Design review of a minibinder against a cupin type-2 domain-containing protein

A tryptophan, set in a loop, was the most distinctive residue of the site on this cupin type-2 domain-containing protein. The rest of the site, mostly loops with some strand, included a phenylalanine, a methionine and several aspartates and glycines. All structures and outcomes here came from computer models of the interface, and none was measured.

Target sequence: MPALDPTAVPETRGSGYPEPFRSRMGDRLKRRLGEACGLTKFGVNLVTLGSGGQSALRHWHSLEDEFVYVLAGEVVLVSDAGEQTLGAGTCAGYPAGRRDAHHFVNRGTVPAVYLEIGNRIDGDNAFYPDDDLMWCDGGDGAYGAHKDGRRYSD

The starting design, a helical binder of 88 residues: MSEEEEMLEKLSKMSFEELMKLAEETDDLLILMQILKVVADYKGEDAEKLLDALVKRYAEVTDMNPKFIRKMMKHYLEGYRKRKKAET

The two are predicted to dock like this:
Amino acid sequence: MPALDPTAVPETRGSGYPEPFRSRMGDRLKRRLGEACGLTKFGVNLVTLGSGGQSALRHWHSLEDEFVYVLAGEVVLVSDAGEQTLGAGTCAGYPAGRRDAHHFVNRGTVPAVYLEIGNRIDGDNAFYPDDDLMWCDGGDGAYGAHKDGRRYSD
Amino acid sequence: MSEEEEMLEKLSKMSFEELMKLAEETDDLLILMQILKVVADYKGEDAEKLLDALVKRYAEVTDMNPKFIRKMMKHYLEGYRKRKKAET
Repeated sequence: MPALDPTAVPETRGSGYPEPFRSRMGDRLKRRLGEACGLTKFGVNLVTLGSGGQSALRHWHSLEDEFVYVLAGEVVLVSDAGEQTLGAGTCAGYPAGRRDAHHFVNRGTVPAVYLEIGNRIDGDNAFYPDDDLMWCDGGDGAYGAHKDGRRYSD
Repeated sequence: MSEEEEMLEKLSKMSFEELMKLAEETDDLLILMQILKVVADYKGEDAEKLLDALVKRYAEVTDMNPKFIRKMMKHYLEGYRKRKKAET
């Protein structure tokens, strides 16, 4: 196959979160590069965060590694240890099982672009220390629920 | 066959006592979740004992509330059972 032009891969807006969390992501656009290349064992996404945009709710994964490489602009990495500003040419990684909940926020006025990579492991759980959210398996796909198990209306 | 599929096959051949011991001792969250898949083939008291061991150990390894872990594992198991049934 010839090389892929990332600009030819459609941008998708929004997230898989139920409300009220979906709206909190703000200006986040994602191009699913791995999917466009037919990859199934790990995800590769090109993410653009506009001013105030967030990568995700602050979270950690039990079984999946996460890796981010910043290509342009700046993001703030918010983790249990505090905050770090990451500029172009820097990276961050979160191995599976590390309970250091994290996410990236663009607190500047310039768009930030980063490459987001993570593997795909059946049985992975994402944990959200700041939010009343858990993922449940409905048999035909995952859905978001309150931590008491009650499904969000989405 | 993937590594996960090979591991699941090995776990499916273990005795209840062997599974209980592994569930109680491992620090490997993947192993715990793979044993949870095997629980789908158990019923009654043995299923509950395995689930109890998995919940306790997962909560210990992650330093999380066992009540939350139990809810999470029960939801996963329910979904897993539905997916297995649909495959037949």

Each variant made a single swap in the working design, meaning the best binder up to that point, and was compared with it.

Leu29Trp, in binder helix 3, was predicted to perform far worse than the working design. The leucine had rested against target Ser62, whereas the tryptophan variant could not be placed on the target with confidence. The indole may have been too bulky, though without a reliable pose that remained a guess.

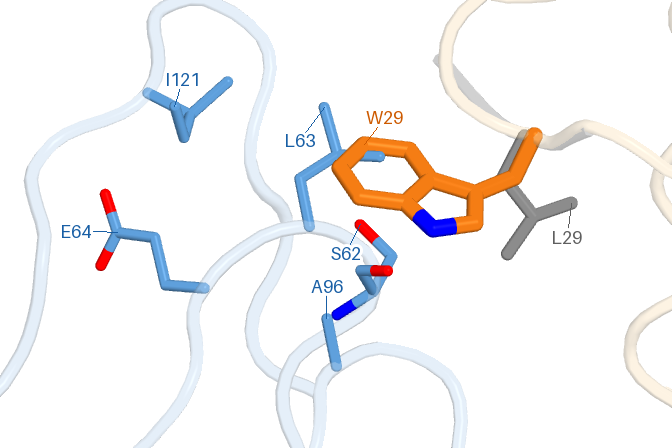
Leu29Trp laid onto the earlier design's pose near target Ser62 and Leu63, with the old side chain gray, the new one orange and target residues blue. These views use one predicted model apiece and draw its polar contacts as dashes; the text counts only contacts that most of the models share.

Met72Leu, in helix 5, tightened the binder's modelled hold. Leucine kept the methionine's contacts with target Asn125 and Phe127 and also reached Met134, although binder Lys71 lost its hydrogen bond to the backbone of target Asp148. A branched, less flexible side chain plausibly fitted this greasy patch better. The swap was kept.

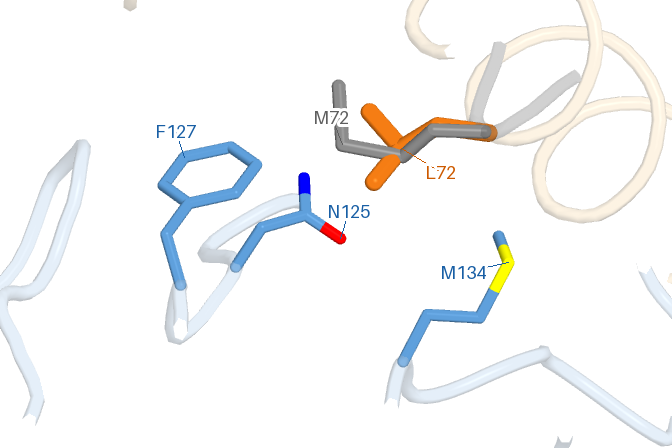
Met72Leu with target Asn125, Phe127 and Met134.

The computed outcome for Arg83Glu, also in helix 5, was a large loss. The arginine had formed salt bridges with target Asp122 and Asp137 and touched Gly139. Glutamate held no lasting contact, probably because the aspartates repelled it.

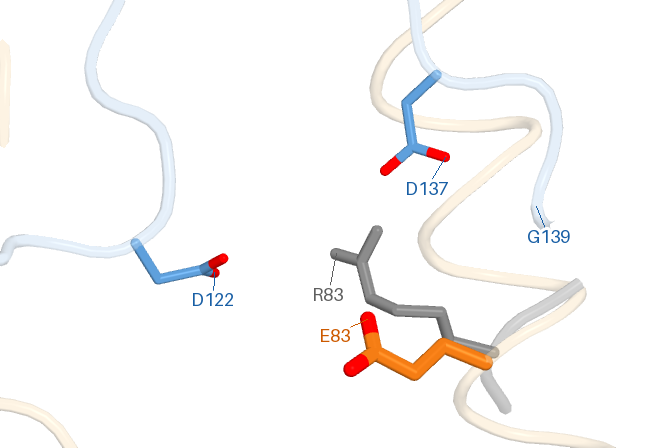
Arg83Glu with target Asp122, Asp137 and Gly139.

Lys37Glu, in helix 3, performed worse in the prediction. The lysine's salt bridge to target Asp122 disappeared with nothing in its place, and binder Tyr76 also lost its hydrogen bond to that aspartate. Binder Leu30 gained a contact with target Ile121, but this apparently did not make up for reversing a charge beside an acid.

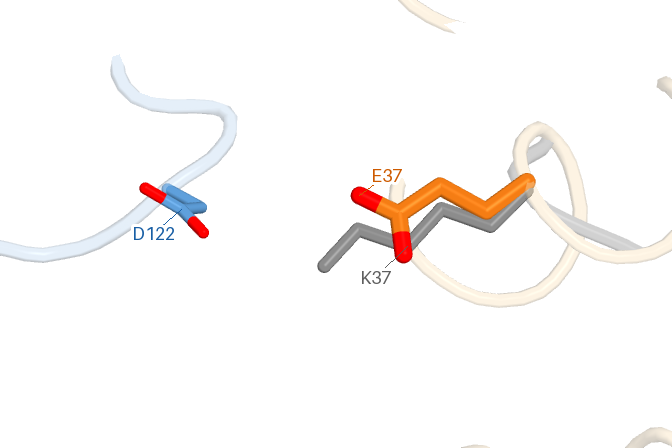
Lys37Glu with target Asp122.

Asp63Arg, in the loop after helix 4, left the predicted hold about as it was. The aspartate had paired with target Arg99, and the new arginine lay against that residue, like charge beside like. The contacts did not explain why this was tolerated, but the salt bridge seemed dispensable. Asp63 stayed.

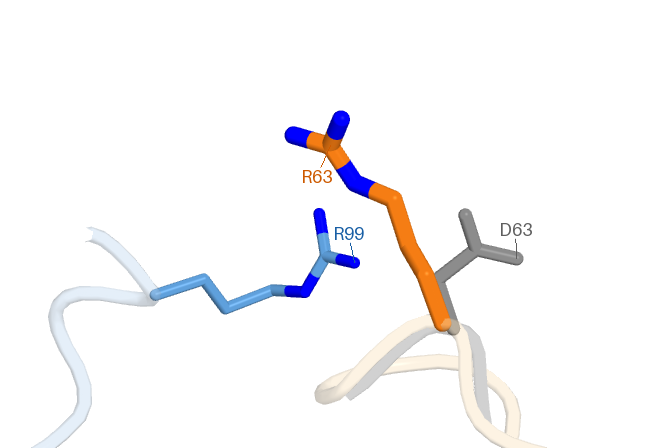
Asp63Arg with target Arg99.

For His75Asn, in helix 5, the predicted outcome was a gain. Histidine had leaned on target Cys136, while asparagine met target Tyr143 and hydrogen bonded to it. Binder Lys71 recovered its bond to the target Asp148 backbone, although binder Met64 left target Trp60 and binder Leu72 left target Met134. The small amide probably suited the tyrosine as a polar partner. Asn75 joined Leu72 in the working design.

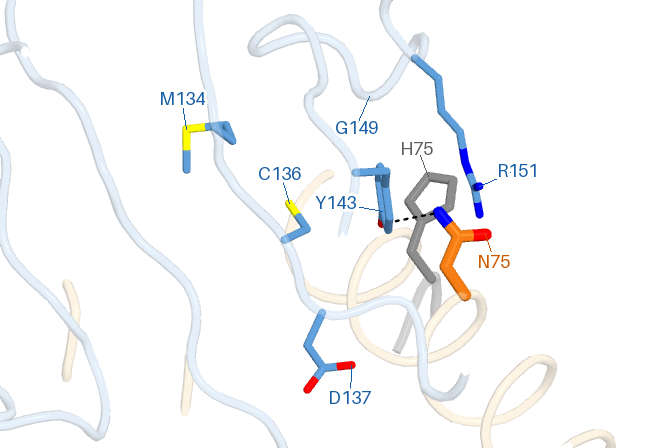
His75Asn with target Cys136, Asp137 and Tyr143.

Arg83Glu, now made in this updated design, was computed to perform far worse. Here the arginine had a salt bridge to target Asp122 and a hydrogen bond to the Gly139 backbone, and glutamate kept neither. A new bond from binder Asn75 to the target Asp137 backbone did not offset the likely charge repulsion.

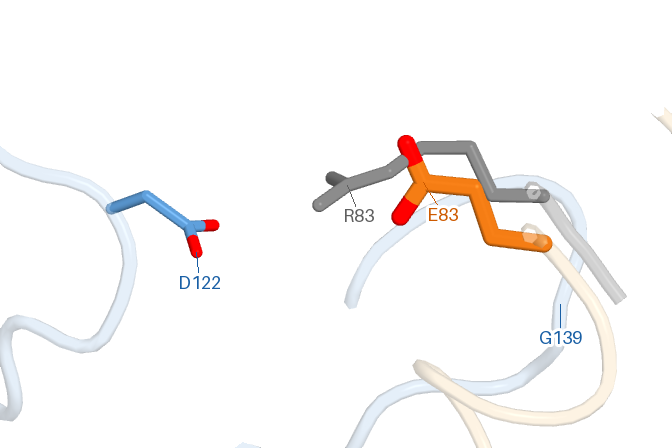
Arg83Glu in the updated design, with target Asp122 and Gly139.

Leu29Gln left the modelled hold much looser. Glutamine still touched target Ser62 and binder Asn75 gained a bond to the target Asp137 backbone, but binder Thr62 lost its backbone hydrogen bond to target Arg99. These changes hardly explained so large a drop. Together with the tryptophan result, it suggested that position 29 needed a nonpolar side chain of moderate size.

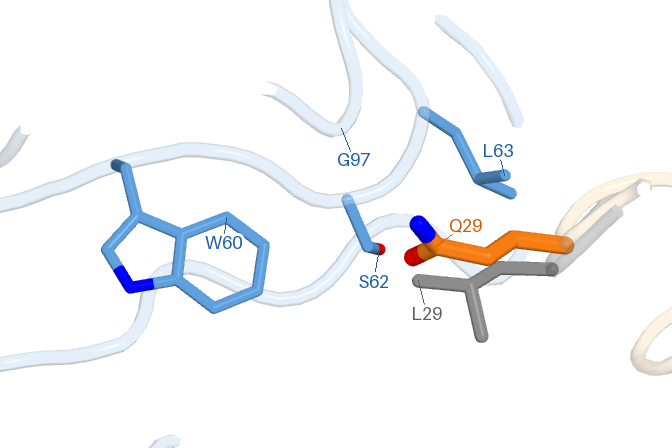
Leu29Gln with target Trp60, Ser62 and Leu63.

The predicted result of Leu30Val, in helix 3, was a loss. Valine still met target Leu63, but the binder shifted. Its Leu29 gained target Trp60 and its Val61 gained target Arg99, while its Met33, Lys37 and Thr62 parted from target Gly123, Asp122 and Trp60, respectively. The longer leucine may have acted as a spacer that kept helix 3 in register.

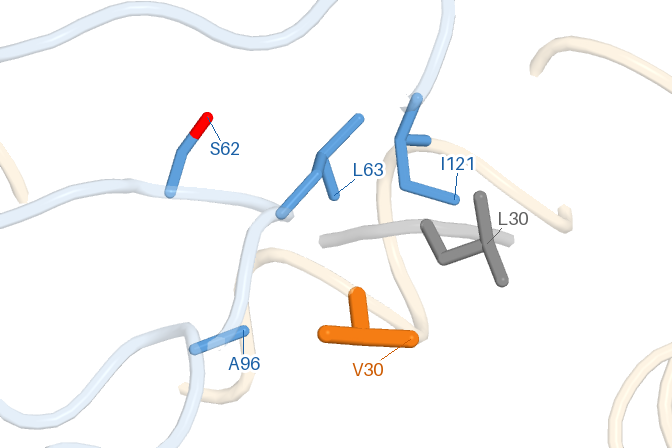
Leu30Val with target Ser62, Leu63 and Ile121.

Thr62Asp, in helix 4, performed far worse in the model. Like threonine, aspartate touched target Trp60 and bonded through the backbone to target Arg99. Elsewhere, binder Leu72 regained target Met134, but binder Leu29, Tyr58 and Lys71 lost their contacts with target Ser62, Phe127 and Asp148. A carboxylate pressed against an aromatic ring gives up favorable contact with water, a likely source of the penalty.

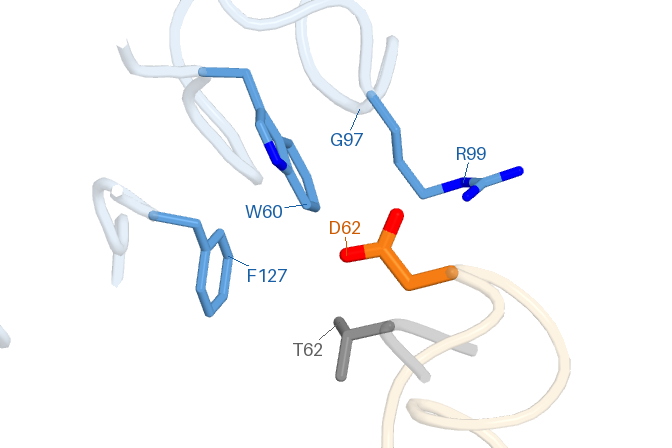
Thr62Asp with target Trp60, Arg99 and Phe127.

Arg83Lys left the expected hold essentially unchanged. Lysine kept the hydrogen bond to the target Gly139 backbone but not the salt bridge to Asp122. A positive charge near this acidic stretch, together with the backbone bond, therefore seemed to matter more than that particular pairing. Arg83 was retained.

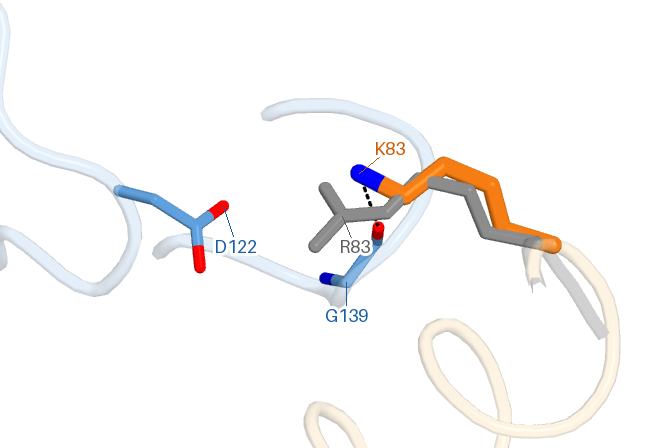
Arg83Lys with target Asp122 and Gly139.

With Arg83Tyr, the computed outcome was a heavy loss. Tyrosine found no stable partner in place of target Asp122 and Gly139, and binder Lys71 lost its bond to the target Asp148 backbone. Since this side chain was neutral, repulsion could not be the whole story at position 83, which appeared to need a long, positively charged residue.

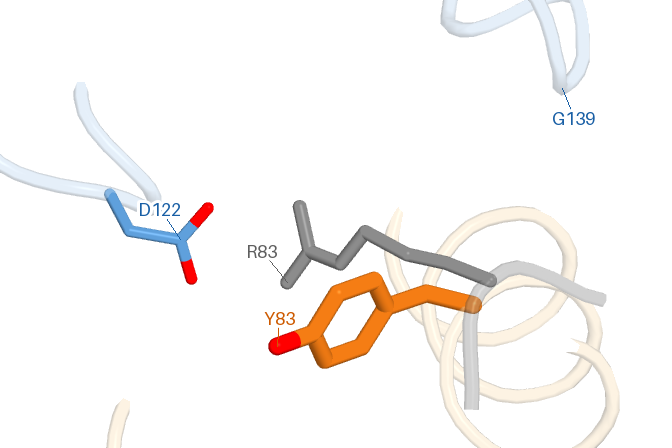
Arg83Tyr with target Asp122 and Gly139.

Thr62Val was predicted to perform better than the working design. Valine stayed against target Trp60 and reached Phe127, while the backbone bond to Arg99 dropped away and binder Leu72 picked up target Cys136. Exchanging a hydroxyl for a methyl preserves the shape and removes polarity, which probably suited these aromatic neighbors and agreed with the aspartate result. Val62 was carried forward.

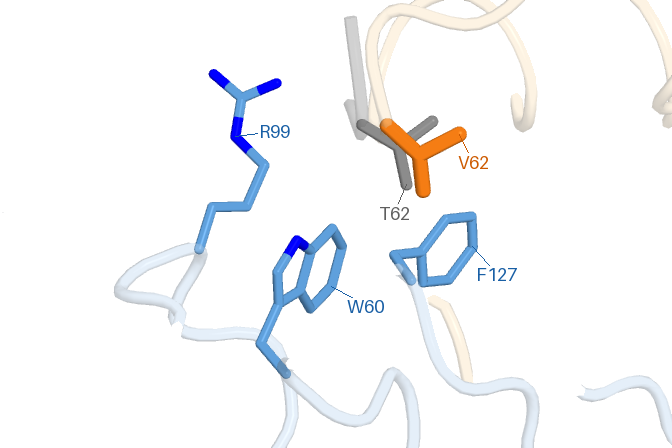
Thr62Val with target Trp60, Arg99 and Phe127.

Phe68Gly, in helix 5, made the modelled hold tighter. The phenyl ring had sat against target Met134 and Gly149, whereas glycine only grazed Met134 and the loop from Lys147 to Gly149. Binder Met64 now reached target Lys147, and binder Leu72 met target Phe127 and Met134, although binder Lys71 lost its bond to target Asp148. Glycine usually destabilizes a helix, but removing the ring may have let its neighbors settle closer. The working design took on Gly68.

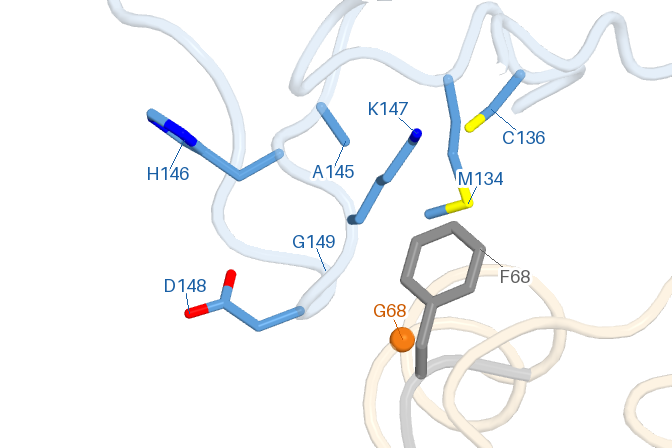
Phe68Gly with target Met134, Lys147, Asp148 and Gly149.

The prediction for Tyr76His, in helix 5, was a loss. Tyrosine had hydrogen bonded to target Asp122 and lain along Asp137 and Gly139. Histidine instead touched target Gly123 and Cys136 and bonded to Asn125. Despite some new contacts elsewhere, binder Asn75 and Arg83 lost their hydrogen bonds to target Tyr143 and Gly139. The shorter ring apparently could not span the same surface.

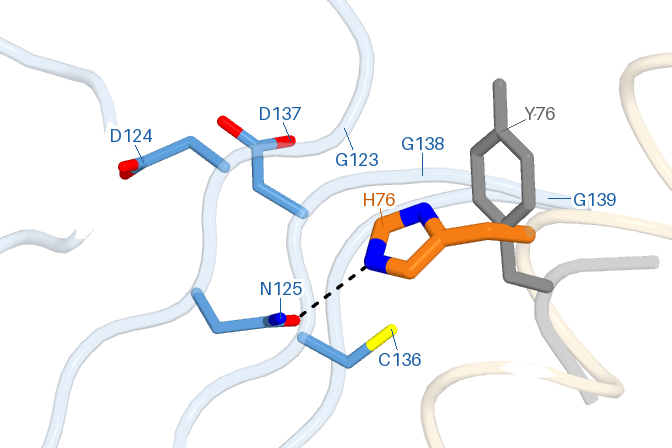
Tyr76His with target Gly123, Asn125, Cys136 and Asp137.

Tyr76Lys performed worse by the same computed comparison. Lysine touched target Gly123, bonded to Asn125, and made a salt bridge and a backbone hydrogen bond with Asp137. Yet the bond to target Asp122 was gone, binder Leu72 left target Phe127 and Cys136, and binder Arg83 lost its bond to target Gly139. As with histidine, new polar contacts seemed a poor substitute for the tyrosine's ring and hydroxyl.

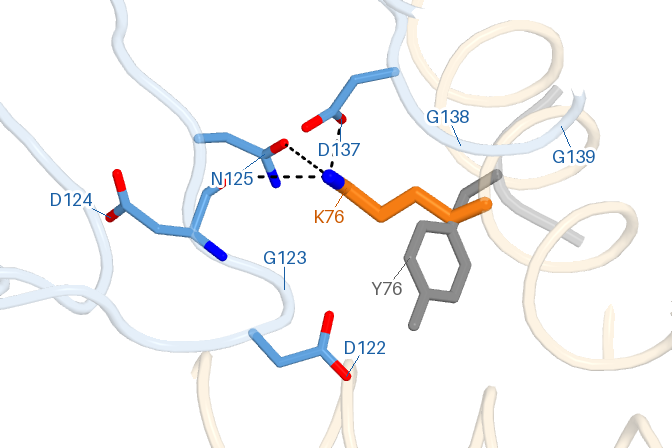
Tyr76Lys with target Asp122, Asn125 and Asp137.

Glu4Val, in helix 1, left the predicted hold much as it was. Glutamate had only brushed target Ile121, and valine made no persistent contact, so the position seemed peripheral. The swap was not kept.

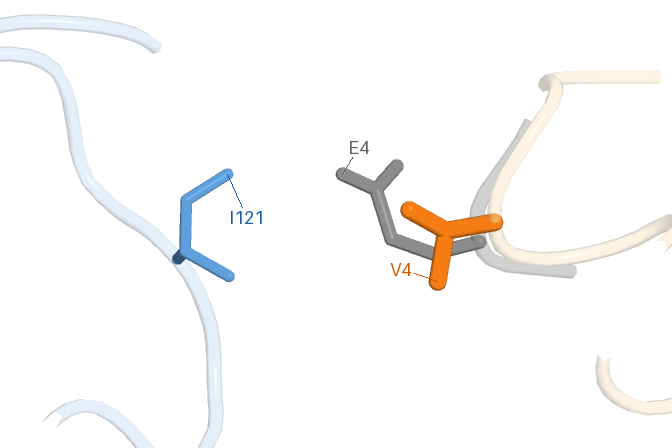
Glu4Val with target Ile121.

The best design overall carried Thr62Val, Phe68Gly, Met72Leu and His75Asn. It was predicted to bind far better than the starting design, with a confidently modelled interface.

Final sequence: MSEEEEMLEKLSKMSFEELMKLAEETDDLLILMQILKVVADYKGEDAEKLLDALVKRYAEVVDMNPKGIRKLMKNYLEGYRKRKKAET

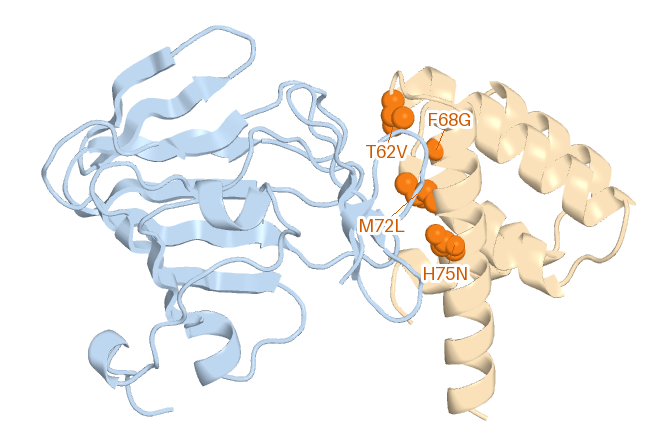
The whole final complex, with the target pale blue, the binder pale orange and the side chains that differ from the start as orange spheres.

For this target, the predictions favored compact nonpolar side chains on the patch formed by its Trp60, Phe127, Met134 and Cys136. On the binder, that meant valine at 62 and leucine at 72, with room left at 68, where glycine was the only replacement tried. They also favored leucine at binder positions 29 and 30, against target Trp60, Ser62 and Leu63. On the polar side, they favored binder Lys37 and Tyr76 engaging target Asp122, arginine or lysine at 83 by the target Gly139 backbone, and asparagine at 75 bonding to target Tyr143. Binder positions 4 and 63 tolerated the swaps tried. The models argued against acids at 37, 62 or 83, tyrosine at 83, a bulky or polar residue at 29, a shorter one at 30, and histidine or lysine in place of Tyr76.